Mutating a minibinder against an Anaerococcus ATPase domain protein

The target is a histidine kinase/HSP90-like ATPase domain-containing protein from Anaerococcus.

Target sequence: MDTISLTIPPKTIYLKSMRLLAASLASDIGFDIEEVEDIRVVVSEAINYKMSDRNIKINFYTKENLMKVEVIGKDREIEEENLKIKQIILEQLADKVEVFEDKIILTKEK

Starting minibinder: MLRVRLRYKSLEDALRAFEKVKRAAESFSFTEAEGEIVEKEDGSKVGILRVKVRGKPAIMEFEVEDDENQ

Predicted starting complex, target first:
């Protein structure tokens, strides 16, 4: 399983780069167009959830038809109802979502 | 099926949250949202938001907290 690790400042301008990277990786390892779009969305939302005043570390773990994304950082404050719809979206688009105090782990498998 | 229950101090707050989340869900092209206000057996009201994300259903319920007034 290959690993790509990045650390970004907590600024929304870097989300575009992370979405492009996630899409490129997902496409190369065998996900179809709809799955690649789903991966873009879940990665973007997970990073946004960590868009606080601290840097965000992102680890991409890839192998044939499997992507796991680990987003490490400080949670931003968010109203409960907005958090719940975001969680629903993540859980419905990813195969597995694991939420810890300091990180979110997303898994998509073909 | 994923089911989420949210509690609010007043009906006004519950309905405001219900509309906000419905609007947020509708902002995604892969998400459909259908809402209704349902009256429970005890006469209280609940906002029910049925969400489909890529066709996968989930339910969000927007309820008023039980009356805890003195």
């Amino acid at each position: 399983m290959d690993t790509i690790s990045l650390t970004i400042p907590p600024k929304t301008i870097y989300l575009k780069s992370m979405r492009l990277l996630a899409a490129s990786l997902a496409s190369d390892i065998g996900f179809d167009i709809e799955e690649v779009e789903d991966i873009r969305v879940v990665v973007s939302e997970a990073i946004n959830y960590k868009m606080s005043d601290r840097n965000i570390k992102i680890n991409f773990y890839t192998k044939e038809n499997l992507m796991k994304v680990e987003v490490i950082g400080k949670d931003r404050e968010i109203e409960e109802e907005n958090l719940k719809i975001k969680q629903i979206i993540l859980e419905q688009l990813a195969d597995k979502v694991e939420v810890f105090e300091d990180k979110i782990i997303l898994t998509k498998e073909k | 099926m994923l089911r989420v229950r949210l509690r609010y101090k007043s009906l006004e707050d519950a309905l405001r949250a219900f509309e906000k989340v419905k609007r947020a869900a509708e902002s995604f092209s892969f998400t459909e949202a259908e809402g209704e206000i349902v009256e429970k057996e005890d006469g209280s009201k609940v906002g029910i938001l049925r969400v489909k994300v890529r066709g996968k259903p989930a339910i969000m319920e927007f309820e008023v907290e039980d009356d805890e007034n003195q």

Every structure and effect described here comes from comparing computed models of the interface, and none is measured.

The starting design is our first template, the design a mutant is made from and judged against. Its A17, in the helix, rests against target E81. Can A17G be regarded as beneficial for engagement of the target?

Prediction: No, it is strongly detrimental. The mutant has no reliable placement on the target. Glycine removes the methyl group that meets E81 and tends to destabilize helices, and either effect could be responsible.

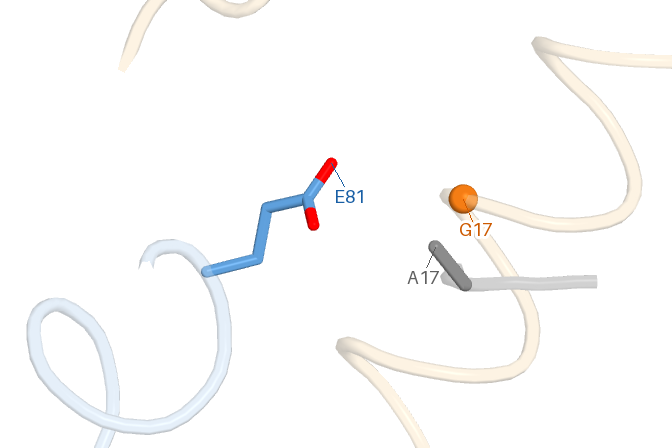
A17G beside target E81, with the old side chain in gray, the new in orange and the target in blue. These views use one predicted model apiece and draw its polar contacts as dashes; the text counts only contacts that most of the models share.

Binder V4, on the first strand, touches target K84 and I88. Would you expect V4I to loosen the binder's hold?

Prediction: No, the hold is about the same, and V4 stays. Isoleucine touches only target I88, while binder L2 loses target E91 and binder L6 loses target E80 and E81. These contacts seem to matter little.

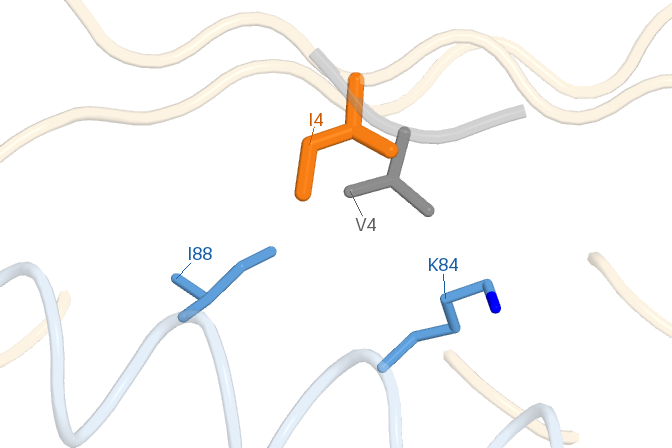
V4I with target K84 and I88.

Binder Y8 hydrogen-bonds to target E81, and binder F30, in a loop, lies against target V41, I89 and L93. What do Y8F and F30V together do to affinity?

Prediction: They reduce it sharply. No dependable complex emerges. One mutation removes a hydrogen-bonding hydroxyl and the other shrinks the cover over a hydrophobic patch, so either or both may be at fault.

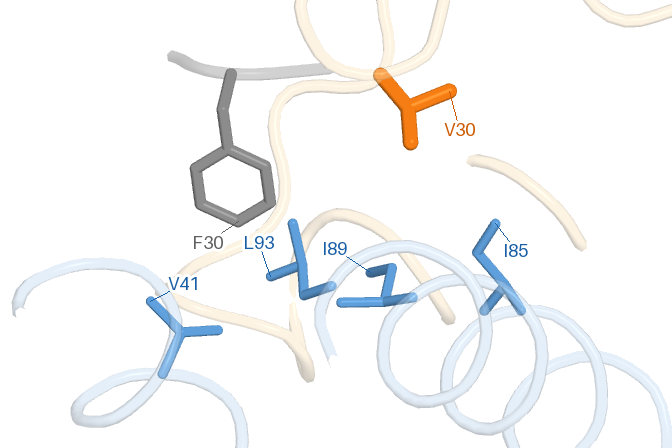
F30V, laid onto the template's pose, with target V41, I85, I89 and L93.

Binder F28 touches target I89, while binder R54 forms salt bridges with target E34 and D38 and touches L93. Suppose F28W and R54N were present. Would this become a poorer binder?

Prediction: Yes, a poorer one. Its position on the target becomes uncertain. Short, neutral asparagine cannot make salt bridges, and tryptophan may be too bulky, but the two effects cannot be separated.

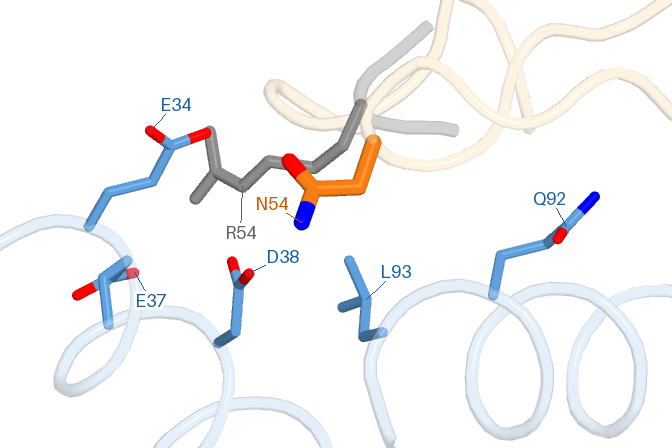
R54N, laid onto the template's pose, with target E34, E37, D38, Q92 and L93.

Binder V53, on the third strand, nestles among target I89, Q92 and L93. Compared with the template, does the V53Q version have improved binding?

Prediction: No, binding declines greatly. The model finds no convincing way to seat it. A longer, polar side chain probably suits this largely hydrophobic spot poorly.

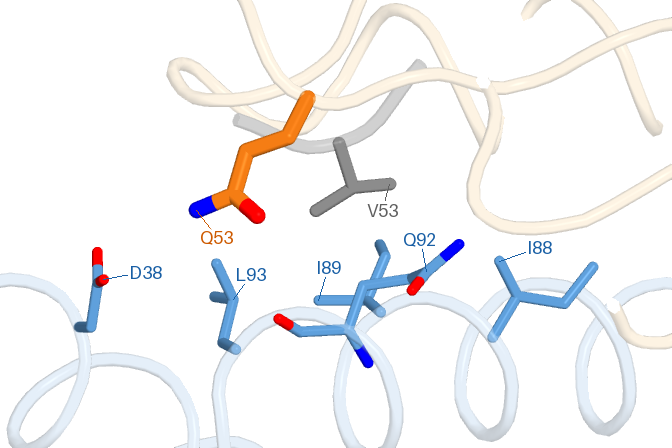
V53Q, laid onto the template's pose, with target D38, I88, I89, Q92 and L93.

Return to binder F28, the loop residue touching target I89. Can F28Y be regarded as beneficial for engagement?

Prediction: Yes, it is beneficial, and this mutant becomes the template. Tyrosine keeps target I89 and now touches and hydrogen-bonds to target E45, while binder L2 gains contact with target Q92. The likely advantage is that the hydroxyl reaches a carboxylate while the ring keeps its hydrophobic partner.

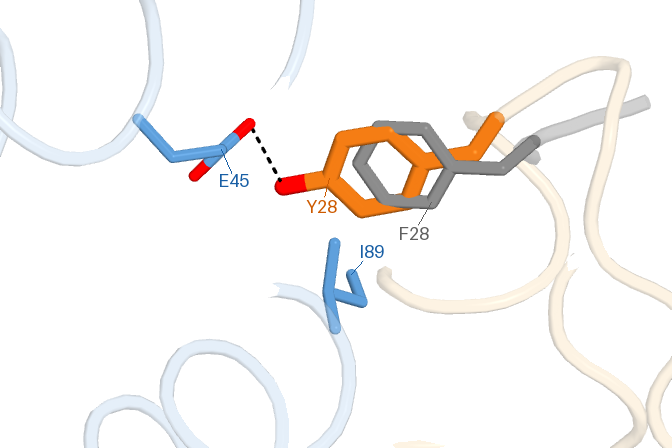
F28Y with target E45 and I89.

Consider binder V53 again, with its target neighbours I89, Q92 and L93. Would you expect V53L to loosen the hold?

Prediction: Yes, it loosens severely. No trustworthy bound arrangement remains. Leucine is hydrophobic, so polarity alone cannot explain both this result and glutamine's. The position seems to need valine's compact, beta-branched shape, which also suits a strand.

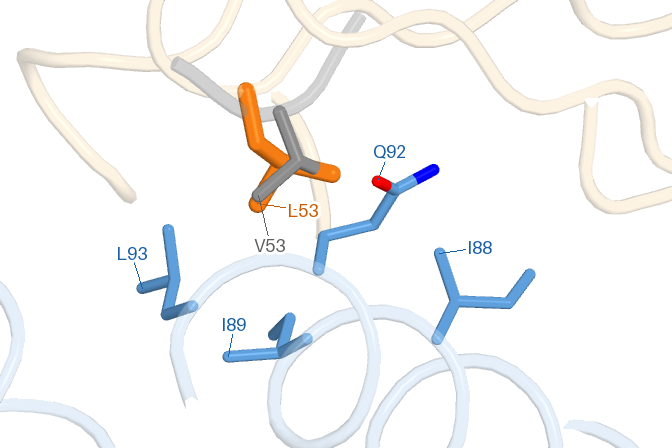
V53L with target I88, I89, Q92 and L93.

Binder Y28 spans target E45 and I89, and binder A58, on the fourth strand, touches target I88. What do Y28G and A58S do to affinity?

Prediction: They reduce it by a wide margin. The binder cannot be placed with confidence. Losing the whole ring is a plausible cause, though a serine hydroxyl beside hydrophobic I88 may also cost something.

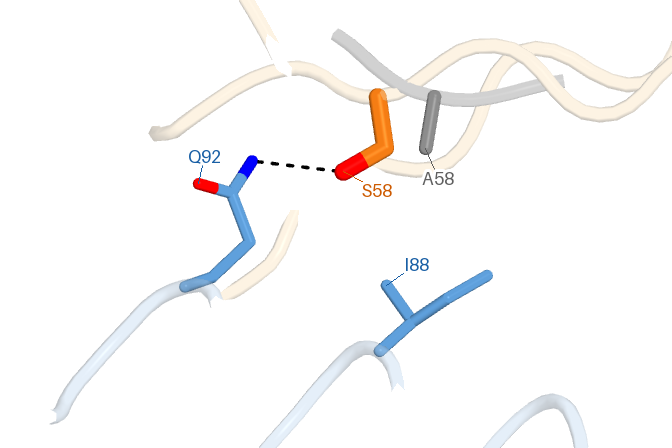
A58S with target I88 and Q92.

Suppose Y28M alone were present, replacing the tyrosine that hydrogen-bonds to target E45 and leans on target I89. Would the binder become poorer?

Prediction: No, about as good as before, and the template keeps Y28. Methionine gives up the hydrogen bond but touches target I85 and I89. Binder L6, A25 and F30 gain target K84, I85 and E45, respectively, while binder V4 loses K84 and L6 leaves target E80 and E81. New packing may make up for the missing bond.

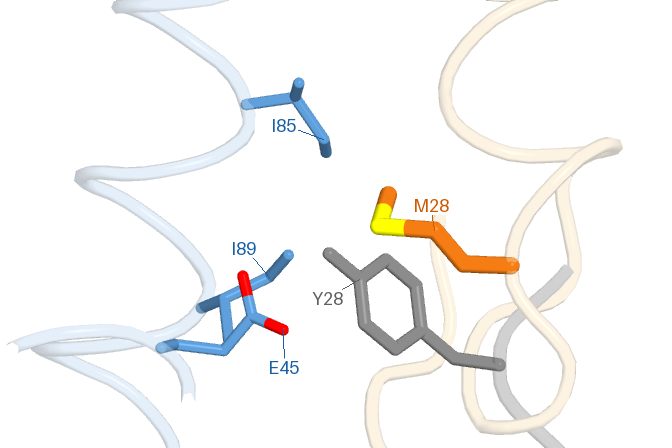
Y28M with target E45, I85 and I89.

Binder V4 meets target K84 and I88, and binder V53 meets target I89, Q92 and L93. Does the version with V4L and V53M bind better than the template?

Prediction: No, binding declines steeply. There is no reliable complex to inspect. V4L may contribute, but the result fits the idea that longer side chains are unwelcome at position 53.

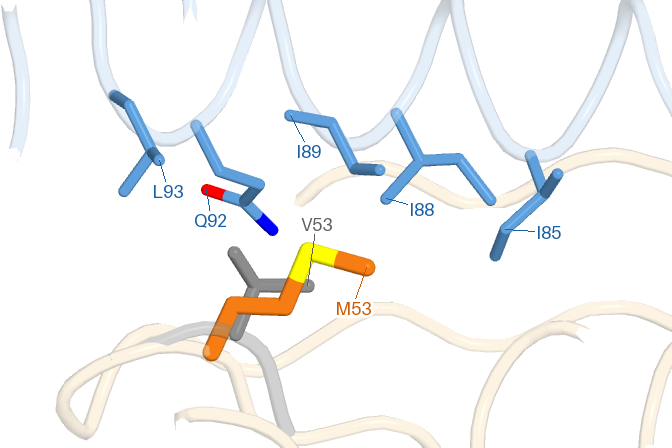
V53M with target I85, I88, I89, Q92 and L93.

In the binder's helix, V21 presses against target E81 and I85. Can V21A be regarded as beneficial?

Prediction: Yes, it is beneficial, and it joins F28Y in the template. Alanine only grazes those two residues, but binder A24 now reaches target N82 and I85. Binder L6 trades target E80 and E81 for K84, which binder V4 releases. A smaller side chain may let the helix settle more snugly against the target.

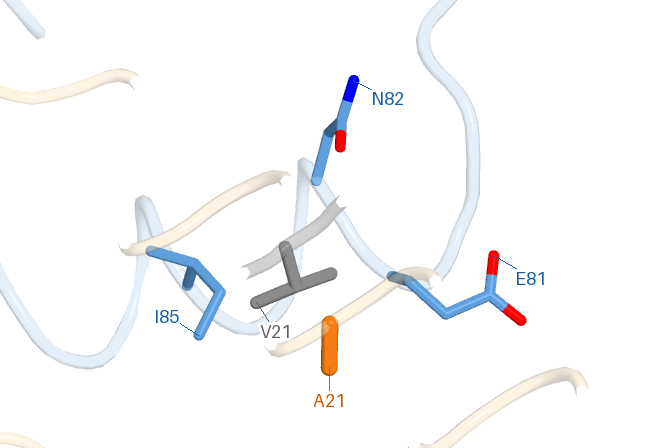
V21A with target E81, N82 and I85.

Binder I59, on the fourth strand, has no consistent contact with the target. Would you expect I59V to loosen the hold?

Prediction: No, the hold is essentially unchanged, and I59 stays. Valine finds no lasting partner either, so the lost carbon probably plays no part in the interface.

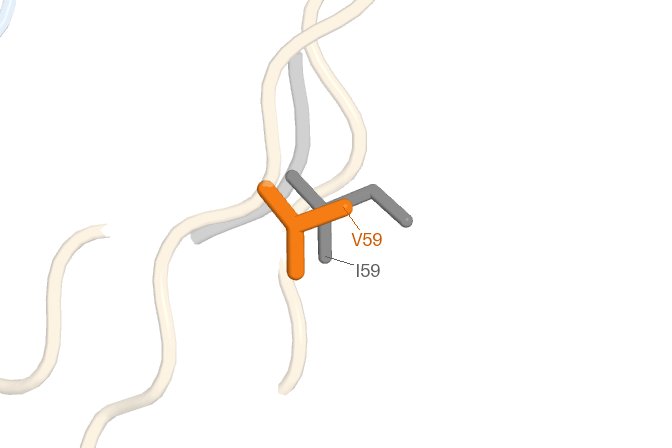
I59V, with no target residue near enough to draw.

Binder R54 now makes salt bridges with target E34 and D38, hydrogen-bonds to the backbone of E34, and touches target E37 and L93. A basic question: what does R54K do to affinity?

Prediction: It leaves it about where it is, and R54 stays. Lysine retains only the D38 salt bridge and the L93 contact. A long, positive side chain making those two appears sufficient here.

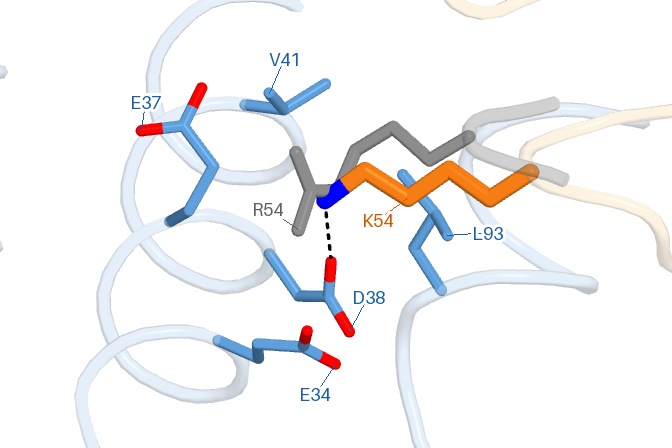
R54K with target E34, E37, D38, V41 and L93.

Binder A17 still touches target E81, while binder V51, on the third strand, has no stable target contact in this template. Suppose A17S and V51L were present. Would the binder become poorer?

Prediction: No, a better one, and both mutations enter the template. Serine keeps the contact with target E81 and adds a hydrogen bond to it, and the longer leucine reaches target I88. Either could explain the gain, and neither is tested alone.

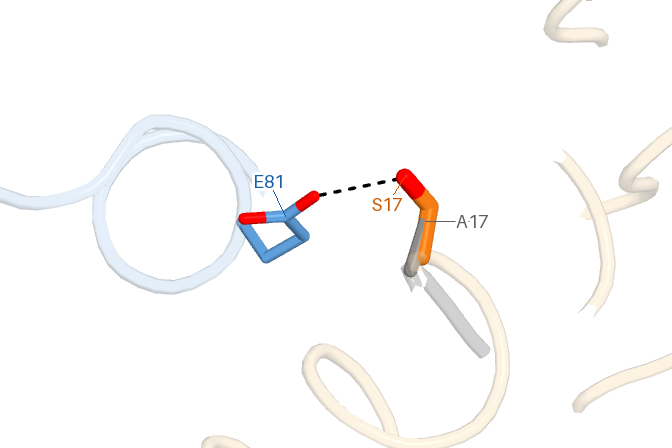
A17S with target E81.

Binder D66 and N69 lie in the tail, and neither keeps contact with the target. Does the version with D66N and N69D improve on the template's binding?

Prediction: No, binding is on a par, and the template stands. Neither new residue engages the target, so moving a negative charge along the tail seems immaterial.

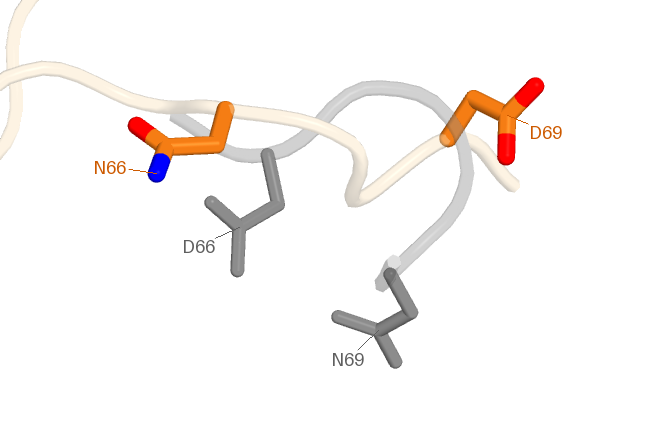
D66N and N69D, with no target residue near enough to draw.

Binder D42 sits in a loop, also without a regular partner on the target. Can D42S be regarded as beneficial for engagement?

Prediction: No, it is strongly detrimental. Serine has no regular partner either, although binder R54 loses its salt bridge to target E34. Since R54K gives up that bridge at no evident cost, the contacts do not explain this result.

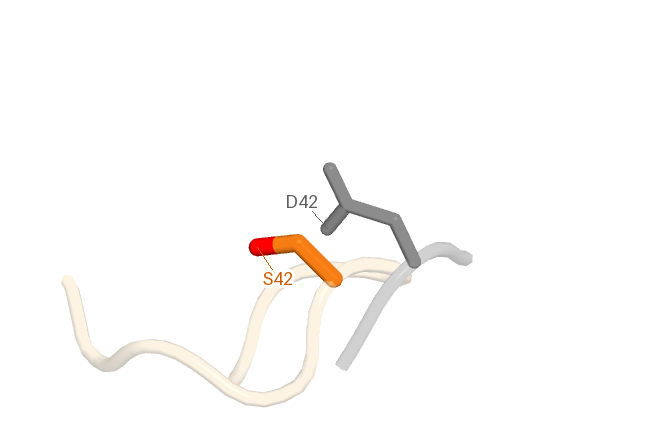
D42S, with no target residue near enough to draw.

Binder I59 still makes no lasting target contact in the template carrying S17 and L51. Would you expect I59V to loosen the hold in this setting?

Prediction: No, the hold is again much the same, and I59 is kept. Valine likewise appears to sit outside the interface.

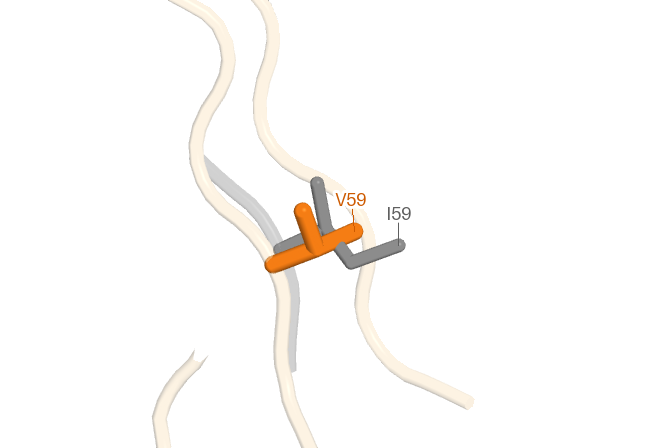
I59V in the updated template, with no target residue near enough to draw.

Binder N69 has no steady partner on the target. What does N69D do to affinity by itself, adding a negative charge to the tail?

Prediction: It leaves it more or less alone, and the mutation is not adopted. Aspartate makes no persistent contact, and its charge is probably too distant to matter.

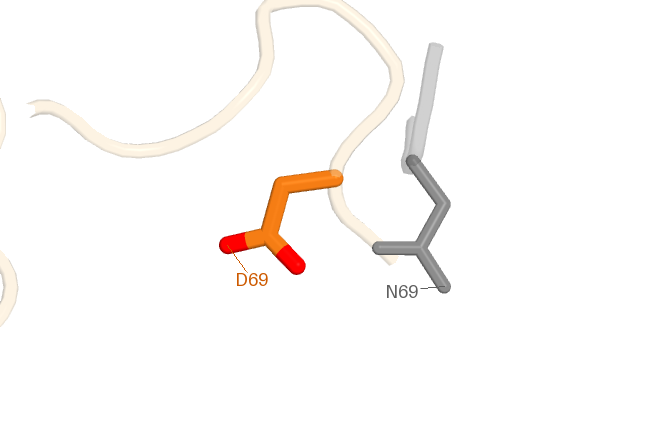
N69D, with the old binder laid onto the new pose and no target residue near enough to draw.

The best design overall carries A17S, V21A, F28Y and V51L. It is predicted to bind far better than the starting design, and its interface is modelled with confidence.

Final sequence: MLRVRLRYKSLEDALRSFEKAKRAAESYSFTEAEGEIVEKEDGSKVGILRLKVRGKPAIMEFEVEDDENQ

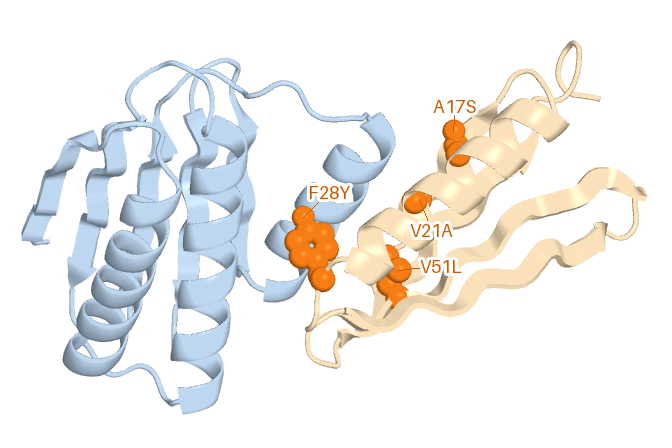
The final complex, with the target in pale blue, the binder in pale orange and the side chains changed from the start as orange spheres.

So what does this target want from a binder? The predictions favor hydrophobic cover for target I85, I88, I89 and L93, supplied by binder L2, V4, A24, A25, Y28, F30, L51, V53 and M60. Position 53 looks especially strict, preferring valine to every longer replacement tried. Position 28 favors a sizeable side chain, either tyrosine, which reaches target E45, or methionine, which does about as well. At position 21, small alanine is preferred to valine.

Around that patch, the predictions favor polar partners for the target's acids: arginine or lysine at binder position 54 for target D38, and serine at 17 for target E81, although the serine's benefit is seen only together with L51. The final model also pairs binder K20 with target E79, and the backbone of binder K56 and P57 with target Q92.

The predictions argue against glycine at binder position 17 and, for unclear reasons, serine at 42. Paired mutations also counsel caution about stripping the rings at 28 or 30, removing the hydroxyl at 8 or the charge at 54, or making 58 polar. The mutations tried at 59 and in the tail offer no predicted gain.